Fitting an antibody to a Mesorhizobium DUF2604 protein

The site posed a problem of mixed chemistry. Across its strands and a neighboring helix, oily side chains lay among acidic and basic ones, so a binder had to cover nonpolar surface without leaving polar groups stranded. The target was a DUF2604 domain-containing protein from Mesorhizobium, possibly a single domain of it, and the binder was an antibody Fv. Nothing was measured in a binding experiment, and every structure and outcome here came from computational prediction.

Target sequence: MKKLNETSTTAAGQATGSKNKITLIIVVNGDPVSVDANVNAPLHTVIGKALEMSGNVGQPPENWELKDAAGNVLDASKKIEDLGLVAGTKLFLSLRAGAAG

Starting antibody: VH: DVQLQESGPSLVKPSQTLSLTCSVTGDSITNGLWSWIRKFPGNRLEYMGYVYLSGSSYYNPSLKSRISITRDTSKNQYYLDLNSVTTEDTATYYCANRKGTYWGQGTLVTVSA VL: DIVLTQSPATLSVTPGNSVSLSCRASQSVIFMLHWYQQKSHESPRLLIKFANTLHSGIPSRFSGSGSGTDFTLSINSVETEDFGMYFCQQLFREPNTFGGGTKLEIK

In silico complex, binder last:
Amino acid sequence: MKKLNETSTTAAGQATGSKNKITLIIVVNGDPVSVDANVNAPLHTVIGKALEMSGNVGQPPENWELKDAAGNVLDASKKIEDLGLVAGTKLFLSLRAGAAG
Amino acid sequence: DVQLQESGPSLVKPSQTLSLTCSVTGDSITNGLWSWIRKFPGNRLEYMGYVYLSGSSYYNPSLKSRISITRDTSKNQYYLDLNSVTTEDTATYYCANRKGTYWGQGTLVTVSA
Amino acid sequence: DIVLTQSPATLSVTPGNSVSLSCRASQSVIFMLHWYQQKSHESPRLLIKFANTLHSGIPSRFSGSGSGTDFTLSINSVETEDFGMYFCQQLFREPNTFGGGTKLEIK
């Protein structure tokens, strides 16, 4: 059993468990924050955390969309692991077009 | 302009609770995340924790069982309580916003019998 | 916890010369790293945000570079008011740890 936490990053070849969380960098209107996310959770769970970490409280999470570095809007209903996201991945969070509208 | 000011005792006996207040002027504490950081003799800095917009708090796991960070939005103040202190808790304590753009002047707290 | 190792511990310099200060992280922090200055009897002062962005009001002789695990703070043409302690802080993973500092002192 040896999943766990905290010190498994240096043990190449040891079967220490990785956590089911990864750290994503979420750029909220140009302002980056780090969000720990469960890889088994839908991507949209990141939106609320990122808004709180960045102090953005004026619009509900459903009015925001996440994009990758290439500008593709991600399907936030998908599990994080199913989107192929890895630790340190930078995503961009902004209001949907027409949300202010 | 935003200013932060620490207040509280400068001397605390071992096993007691260290309690500090940060008074914030020039902005509402509901407009950001507000932190406590301490600097030990020898220049080691430790990030202790912060209070979120919701009023919930994050605590450094090294302090988790002993630390409480709370706020009072009507007074525009937030607080540090550190229980069961020892001489190893002697440090200069700073309040600061989480972004690190505003800091108080720091208050030296000595833990001594 | 992510460990930040700053070197050298002390750097002696004659005003007018340029210096570089190192911060090395035990694992990647991508670009999530700040630099602070702290003079005697003062609170920390934010210099550089997110590896390379100069904070408002900081003189342009300060600059930051690096990514991943290796970061550098550069001071071009050191002035007498620049002497003091310099710390890096990572913001990638909680707890957001600090480096041990570099003391910049007059030669």
């Amino acid at each position: 059993m040896k999943k766990l936490n905290e010190t498994s990053t240096t043990a190449a070849g040891q079967a220490t468990g990785s956590k089911n969380k990864i750290t994503l960098i979420i750029v909220v209107n140009g302002d980056p924050v780090s969000v720990d996310a469960n890889v088994n959770a839908p991507l949209h769970t990141v939106i609320g955390k990122a808004l709180e970490m960045s102090g953005n409280v004026g619009q509900p999470p459903e009015n925001w969309e996440l994009k990758d570095a290439a500008g593709n809007v991600l399907d936030a209903s998908k599990k994080i692991e199913d989107l192929g996201l890895v630790a340190g991945t930078k995503l961009f969070l902004s209001l949907r077009a027409g949300a202010a509208g | 302009d935003v200013q932060l000011q620490e207040s509280g005792p400068s001397l605390v006996k071992p096993s007691q609770t260290l309690s500090l207040t940060c008074s914030v002027t020039g902005d509402s504490i509901t407009n950001g995340l507000w932190s406590w950081i301490r600097k030990f003799p020898g220049n080691r800095l430790e990030y202790m924790g912060y209070v979120y917009l919701s009023g919930s708090s994050y605590y450094n796991p090294s302090l988790k069982s002993r630390i409480s960070i709370t706020r009072d939005t009507s007074k525009n103040q937030y607080y540090l309580d550190l229980n069961s202190v020892t001489t190893e808790d002697t440090a200069t304590y700073y309040c600061a916003n989480r972004k690190g753009t505003y800091w108080g002047q720091g208050t030296l707290v000595t833990v001594s019998a | 916890d992510i460990v930040l190792t700053q070197s050298p511990a002390t750097l002696s310099v004659t005003p007018g010369n340029s210096v570089s200060l190192s911060c090395r992280a035990s694992q990647s922090v991508i670009f999530m790293l700040h630099w602070y200055q702290q003079k005697s009897h003062e609170s920390p002062r934010l210099l550089i945000k997110f590896a390379n962005t100069l904070h408002s009001g900081i003189p342009s002789r300060f600059s930051g570079s690096g990514s991943g695990t290796d970061f550098t703070l550069s001071i071009n043409s050191v002035e007498t008011e620049d002497f003091g302690m310099y710390f890096c802080q990572q913001l990638f993973r909680e707890p957001n740890t600090f480096g041990g500092g570099t003391k910049l002192e007059i030669k």

Residues were numbered sequentially along each chain, without an antibody numbering scheme. At the outset, the heavy chain met the target's helix around Glu52 and Met53 and formed a salt bridge with its Asp31. The light chain lay against the strands, around target Ile25 and Pro32. Each step was built on and compared with the working design, the best one found up to then.

The first step combined heavy-chain Y52K + light-chain F50L. Tyr52 had rested against the target's Glu52 and Met53, and Phe50 against its Pro32. The pair was predicted to be harmful and was dropped. The variant could not be placed on the target with confidence. Losing aromatic surface from both chains may have loosened the fit, though neither substitution could be blamed individually.

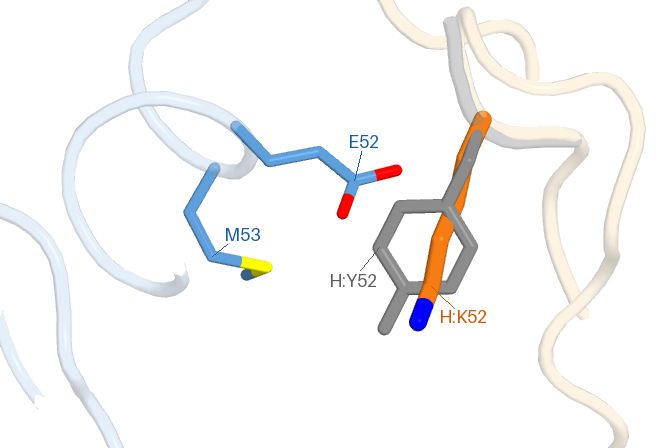
Heavy-chain Y52K near target Glu52 and Met53, with the variant laid onto the earlier pose, the old side chain gray, the new one orange and target residues blue. Each close-up shows one of several predicted models, with close polar atoms joined by dashes; the text follows the consensus of the predictions, so the two can differ.

Heavy-chain L33P replaced a CDR-H1 leucine that only grazed target Glu52 and Met53. This substitution was expected to enhance affinity, and it entered the working design. Pro33 settled against Met53. Its compact, nonpolar ring probably suited the methionine, and its restricted backbone may have steadied the loop.

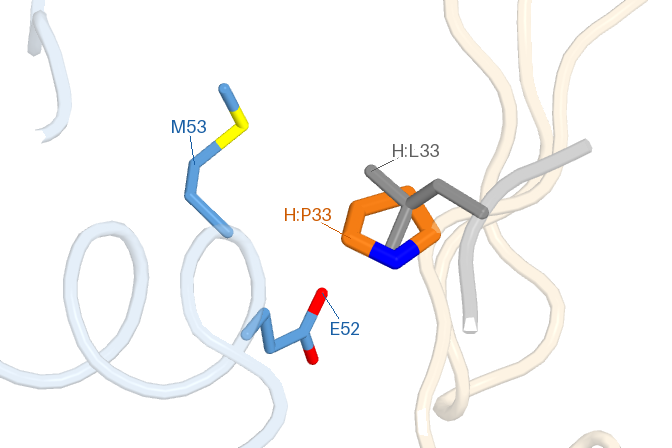
Heavy-chain L33P beside target Glu52 and Met53.

Next came heavy-chain L53W + light-chain F92R. Leu53 had been touching target Val57, while Phe92 covered target Thr23, Ile25 and Gly88 and hydrogen-bonded through its backbone to Ser34. The combination was predicted to be very harmful and was discarded. No reliable binding arrangement emerged. Arginine would bring charge onto a largely nonpolar patch and tryptophan might crowd the heavy-chain contact, so either could have been responsible.

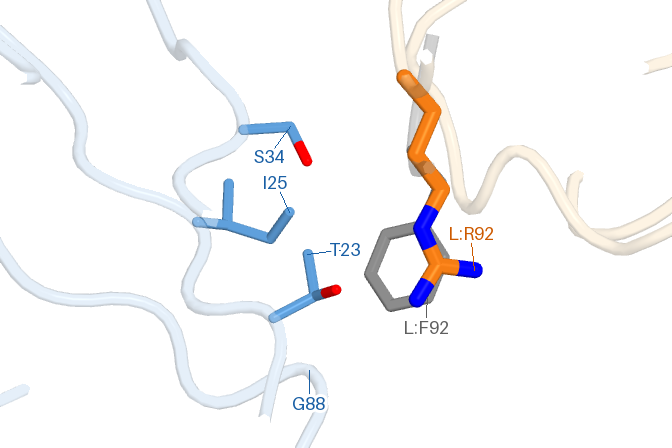
Light-chain F92R with target Thr23, Ile25, Ser34 and Gly88.

Heavy-chain Ser54, in CDR-H2, formed a hydrogen bond with target Glu52. Changing it by S54E was expected to reduce affinity, so serine stayed. The new glutamate had no lasting contact with the target, and light-chain Ile30 also lost its hold on target Ile25. A hydroxyl can donate a hydrogen bond to a carboxylate, whereas a second carboxylate cannot and was probably repelled.

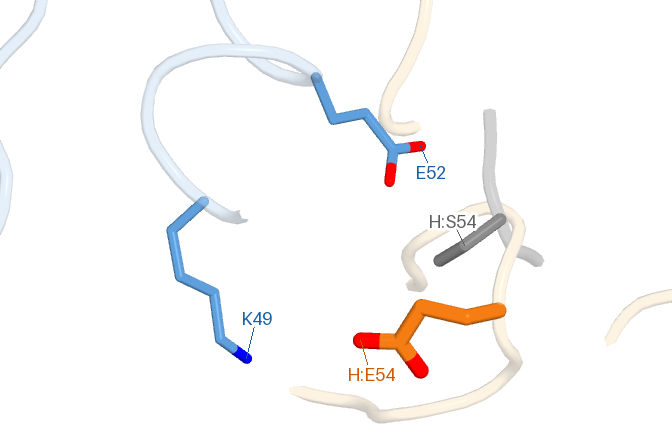
Heavy-chain S54E near target Lys49 and Glu52.

Heavy-chain P33N put a polar amide where proline lay against target Met53. The prediction was that this would be harmful, and it was not kept. Asn33 did form hydrogen bonds to the backbone of target Glu52 and Met53. Such bonds must repay the cost of shedding water, and these apparently failed to make up for the proline's packing and rigidity.

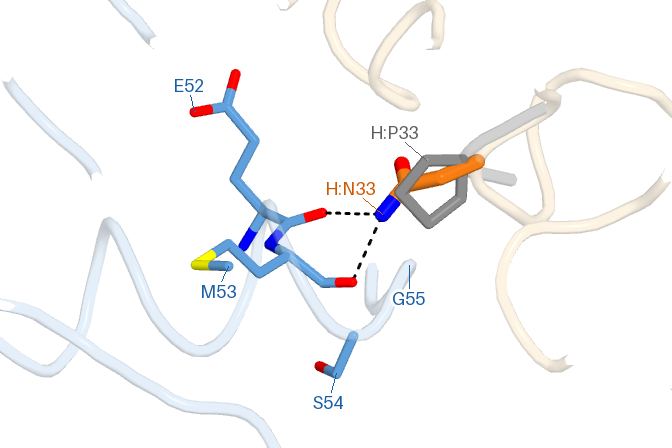
Heavy-chain P33N with target Glu52, Met53, Ser54 and Gly55, the old binder laid onto the new pose.

With heavy-chain P33A, the same proline on target Met53 gave way to a methyl group. Affinity was expected to fall, and the working design retained proline. Ala33 made no consistent contact with the target. Although nonpolar, it was probably too short to reach the methionine, and it lacked the ring that constrained the backbone.

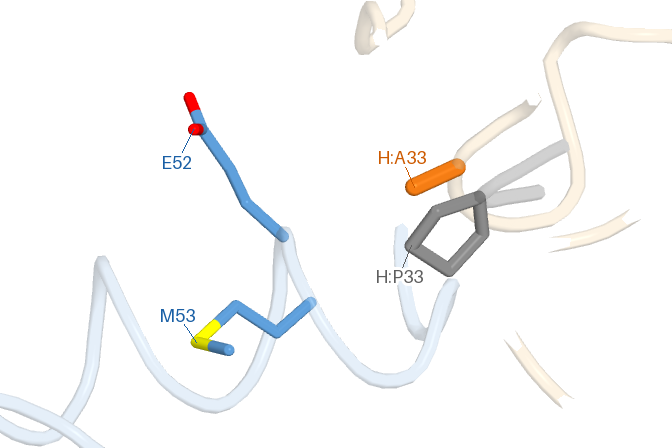
Heavy-chain P33A near target Glu52 and Met53.

One position earlier, heavy-chain G32Y added an aromatic ring to a glycine that skimmed target Met53, Ser54 and Gly55. It was predicted to be harmful and was set aside. Tyr32 found no stable partner on the target. The contacts offered little explanation, although the bulky ring may have been awkward for the loop to accommodate.

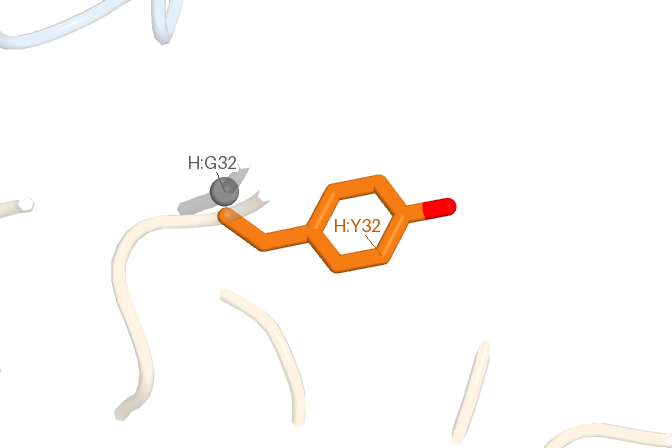
Heavy-chain G32Y, with no target residue near enough to be drawn.

Light-chain M32W enlarged a CDR-L1 methionine nestled against target Ile25, Pro32 and Val33. A large reduction in affinity was expected, and methionine remained. The variant had no dependable pose. Methionine can bend to follow a cluster of nonpolar side chains, whereas the broad, rigid indole of tryptophan probably could not fit the same space.

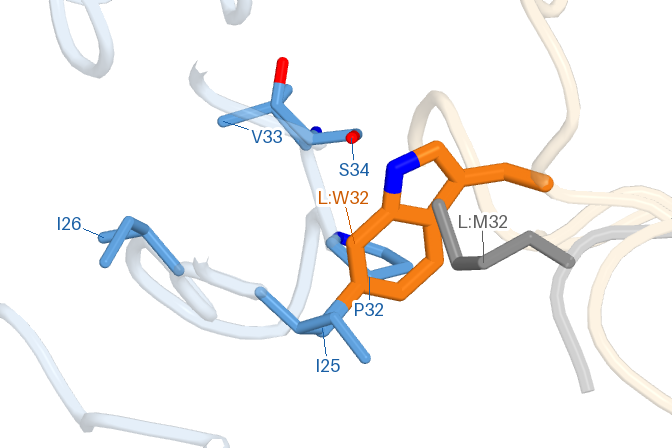
Light-chain M32W among target Ile25, Ile26, Pro32, Val33 and Ser34.

The following step paired light-chain F31Q + F50Y. Phe31 had lain across target Ile25, Pro32 and Lys90, and Phe50 also touched Pro32. Together the substitutions were predicted to be harmful, and neither was adopted. Tyr50 stayed against Pro32 and added hydrogen bonds to its backbone and to target Asp31. However, Gln31 made no persistent contact, and light-chain Ile30 came away from target Ile25. The lost nonpolar cover plausibly outweighed the new bonds, though the separate effects were unknown.

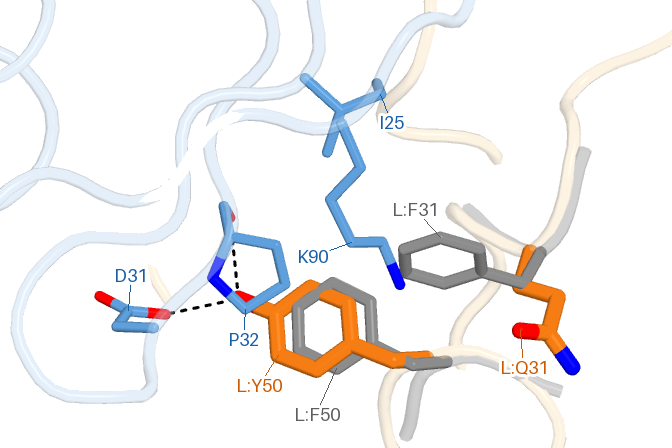
Light-chain F31Q + F50Y with target Ile25, Asp31, Pro32 and Lys90.

Light-chain F92W offered a larger ring in CDR-L3, where phenylalanine covered target Thr23, Ile25 and Gly88 and made a backbone hydrogen bond to Ser34. This was expected to reduce affinity, so phenylalanine was retained. Trp92 preserved all of those interactions, which left the result unexplained by contacts. The extra bulk reached no new partner and may have fitted less comfortably.

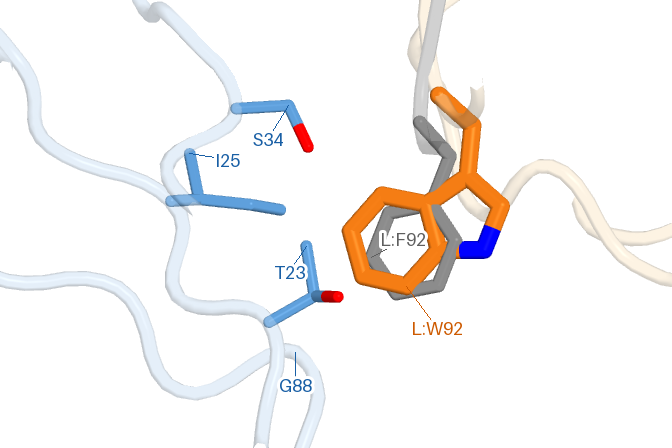
Light-chain F92W against target Thr23, Ile25, Ser34 and Gly88.

Light-chain M32R returned to the methionine on target Ile25, Pro32 and Val33. The substitution was predicted to be severely harmful and was rejected. The model could not settle on a trustworthy complex. Arginine is flexible too, but its charged tip would be costly to bury here. Taken with the tryptophan result, this suggested that the position needed both a slim shape and nonpolar character.

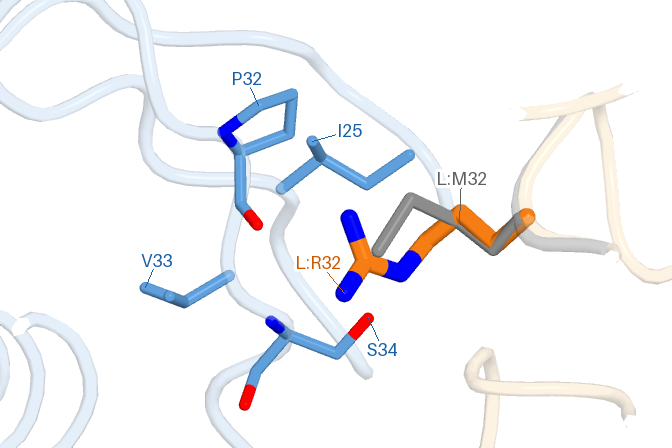
Light-chain M32R near target Ile25, Pro32, Val33 and Ser34, the variant laid onto the earlier pose.

Heavy-chain Y52F + light-chain R93K made a conservative change in each chain. Tyr52 had leaned on target Glu52 and Met53, and Arg93 had a hydrogen bond to target Thr23. The pair was predicted to be helpful, and both were carried forward. Phe52 kept the tyrosine's partners, while Lys93 only brushed Thr23. The tyrosine hydroxyl and the arginine hydrogen bond therefore seemed dispensable, but the contacts did not reveal which substitution brought the gain, or why.

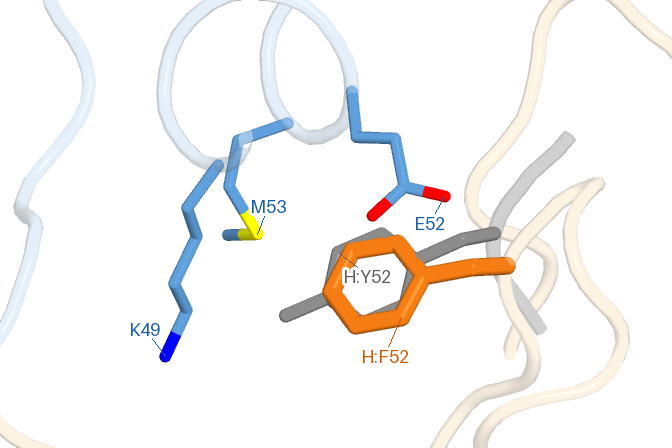
Heavy-chain Y52F with target Lys49, Glu52 and Met53.

In light-chain F31V + L91P, the residues replaced were the phenylalanine spanning target Ile25, Pro32 and Lys90 and a leucine whose backbone bonded to target Ser34. Lower affinity was expected, and the working design stayed as it was. Pro91 kept the backbone bond, but Val31 had no regular contact, the pose shifted, and light-chain Phe92 left target Gly88. Valine may have been too small to replace the ring, or proline may have reshaped CDR-L3.

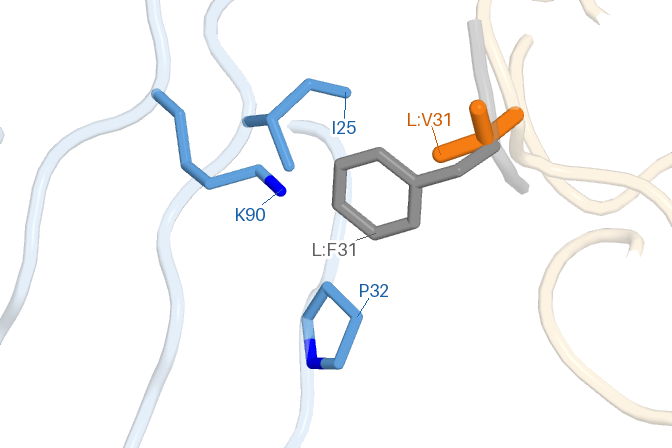
Light-chain F31V near target Ile25, Pro32 and Lys90.

Light-chain I30V trimmed one carbon from an isoleucine touching target Ile25 and Gly88. The smaller residue was expected to enhance affinity and joined the working design. Val30 held on to Ile25 but no longer packed against Gly88. Lost contact would not itself explain a gain, though the shorter side chain may have let its neighbors seat more comfortably.

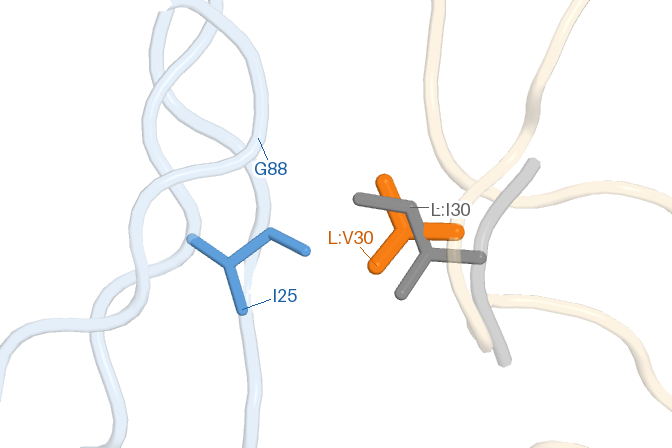
Light-chain I30V beside target Ile25 and Gly88.

Heavy-chain K99R exchanged one basic residue for another in CDR-H3, where lysine formed a salt bridge with target Asp31. It was predicted to be harmless, but with no clear advantage it was not taken up. Arg99 made the same salt bridge, suggesting that positive charge mattered more than the shape of the group carrying it.

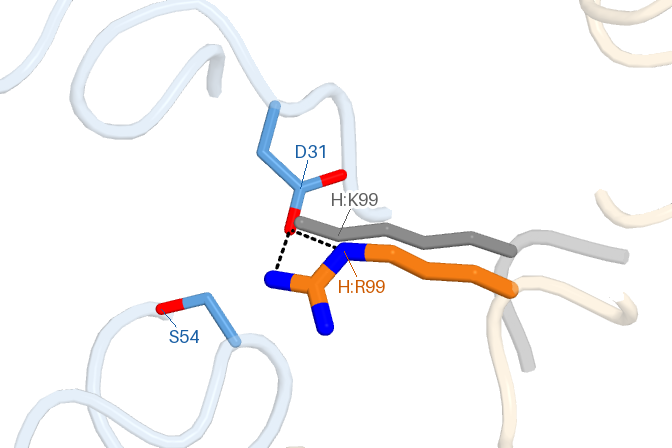
Heavy-chain K99R with target Asp31 and Ser54.

Heavy-chain S56D introduced an acid at a CDR-H2 serine that had no sustained contact with the target. Expected affinity was about unchanged, and serine was left in place. Asp56 sat near the like charge of target Glu52, and heavy-chain Lys99 lost its salt bridge to target Asp31. These changes looked unfavorable, so the contacts did not account for the tolerance.

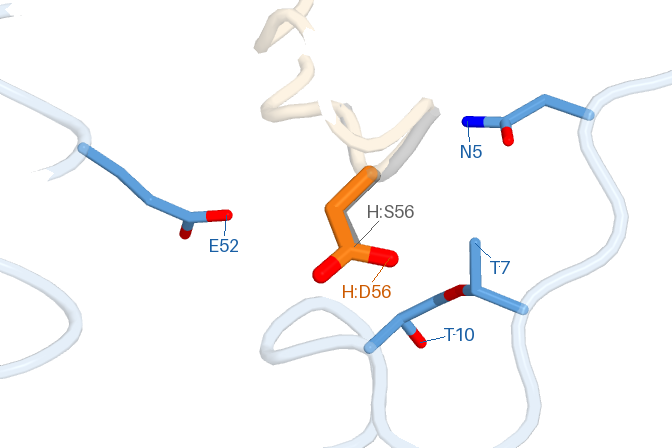
Heavy-chain S56D with target Asn5, Thr7, Thr10 and Glu52, the old binder laid onto the new pose.

Heavy-chain P33F placed an aromatic side chain where proline met target Met53. This was predicted to be harmful, so proline stayed. Phe33 touched Met53 and target Gly55, and heavy-chain Leu53 also reached Gly55. Elsewhere in the heavy chain, Tyr50 left Met53, Ser54 lost its hydrogen bond to target Glu52, and Arg98 lost its salt bridge to target Asp31. The larger ring seemingly gained its contacts by displacing its neighbors.

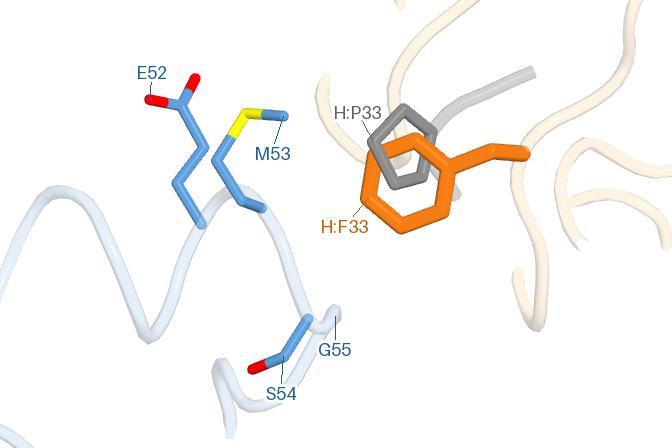
Heavy-chain P33F among target Glu52, Met53, Ser54 and Gly55.

Heavy-chain G32P constrained the glycine that now lightly touched target Glu52, Ser54 and Gly55. The change was predicted to be harmless without being helpful, and glycine was kept. Pro32 made only glancing contact with target Glu52, Met53 and Gly55, while the salt bridge from heavy-chain Lys99 to target Asp31 disappeared. Since proline was tolerated, the earlier difficulty with tyrosine more likely reflected bulk than a need for glycine's flexibility.

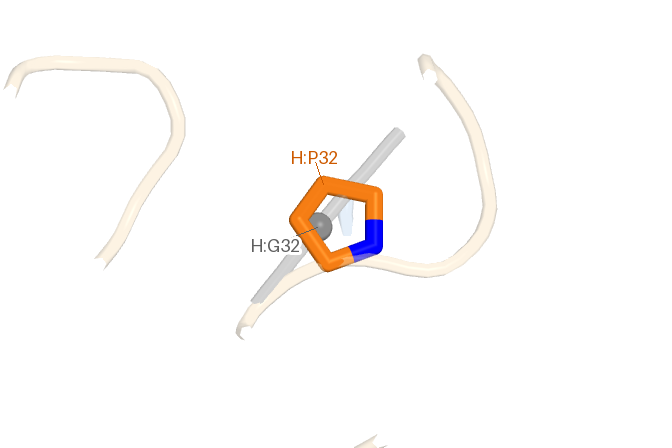
Heavy-chain G32P, with no target residue within drawing range.

The best design overall carried heavy-chain L33P + Y52F and light-chain I30V + R93K. It was expected to have much higher affinity than the starting antibody, and its interface was modelled with confidence.

Final antibody: VH: DVQLQESGPSLVKPSQTLSLTCSVTGDSITNGPWSWIRKFPGNRLEYMGYVFLSGSSYYNPSLKSRISITRDTSKNQYYLDLNSVTTEDTATYYCANRKGTYWGQGTLVTVSA VL: DIVLTQSPATLSVTPGNSVSLSCRASQSVVFMLHWYQQKSHESPRLLIKFANTLHSGIPSRFSGSGSGTDFTLSINSVETEDFGMYFCQQLFKEPNTFGGGTKLEIK

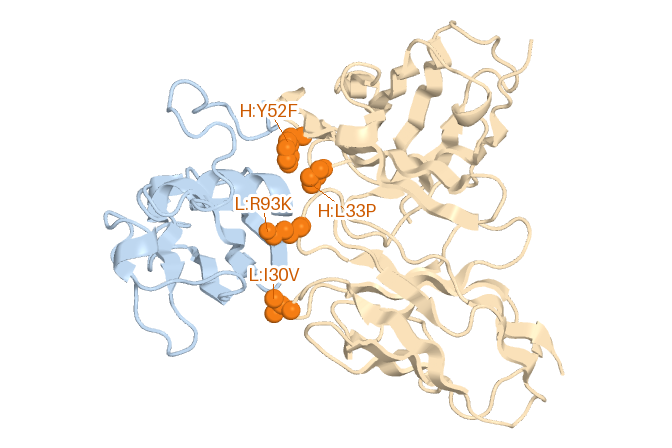
The whole final complex, with the target pale blue, the binder pale orange and side chains that differ from the start shown as orange spheres.

On the target's strands, the predictions favored closely fitted nonpolar residues. Light-chain Met32 suited target Ile25, Pro32 and Val33, with Val30 beside Ile25 and phenylalanines at light-chain positions 31, 50 and 92 completing the cover, although the evidence at 31 and 50 came only from paired substitutions. The backbones of light-chain Leu91 and Phe92 supplied hydrogen bonds to target Ser34.

At the helix, the predictions favored a compact proline at heavy-chain position 33, joined on target Met53 by the rings of heavy-chain Tyr50 and Phe52, and a small hydrogen-bond donor at heavy-chain position 54 for target Glu52. Heavy-chain Arg98 contacted Met53 and shared target Asp31 with Lys99, where arginine served about as well. The changes to avoid were charge or bulk at light-chain position 32, tryptophan at light-chain position 92, an acid at heavy-chain position 54, and large rings at heavy-chain positions 32 and 33. Overall, the predictions favored well-fitting side chains over added size or extra hydrogen bonds.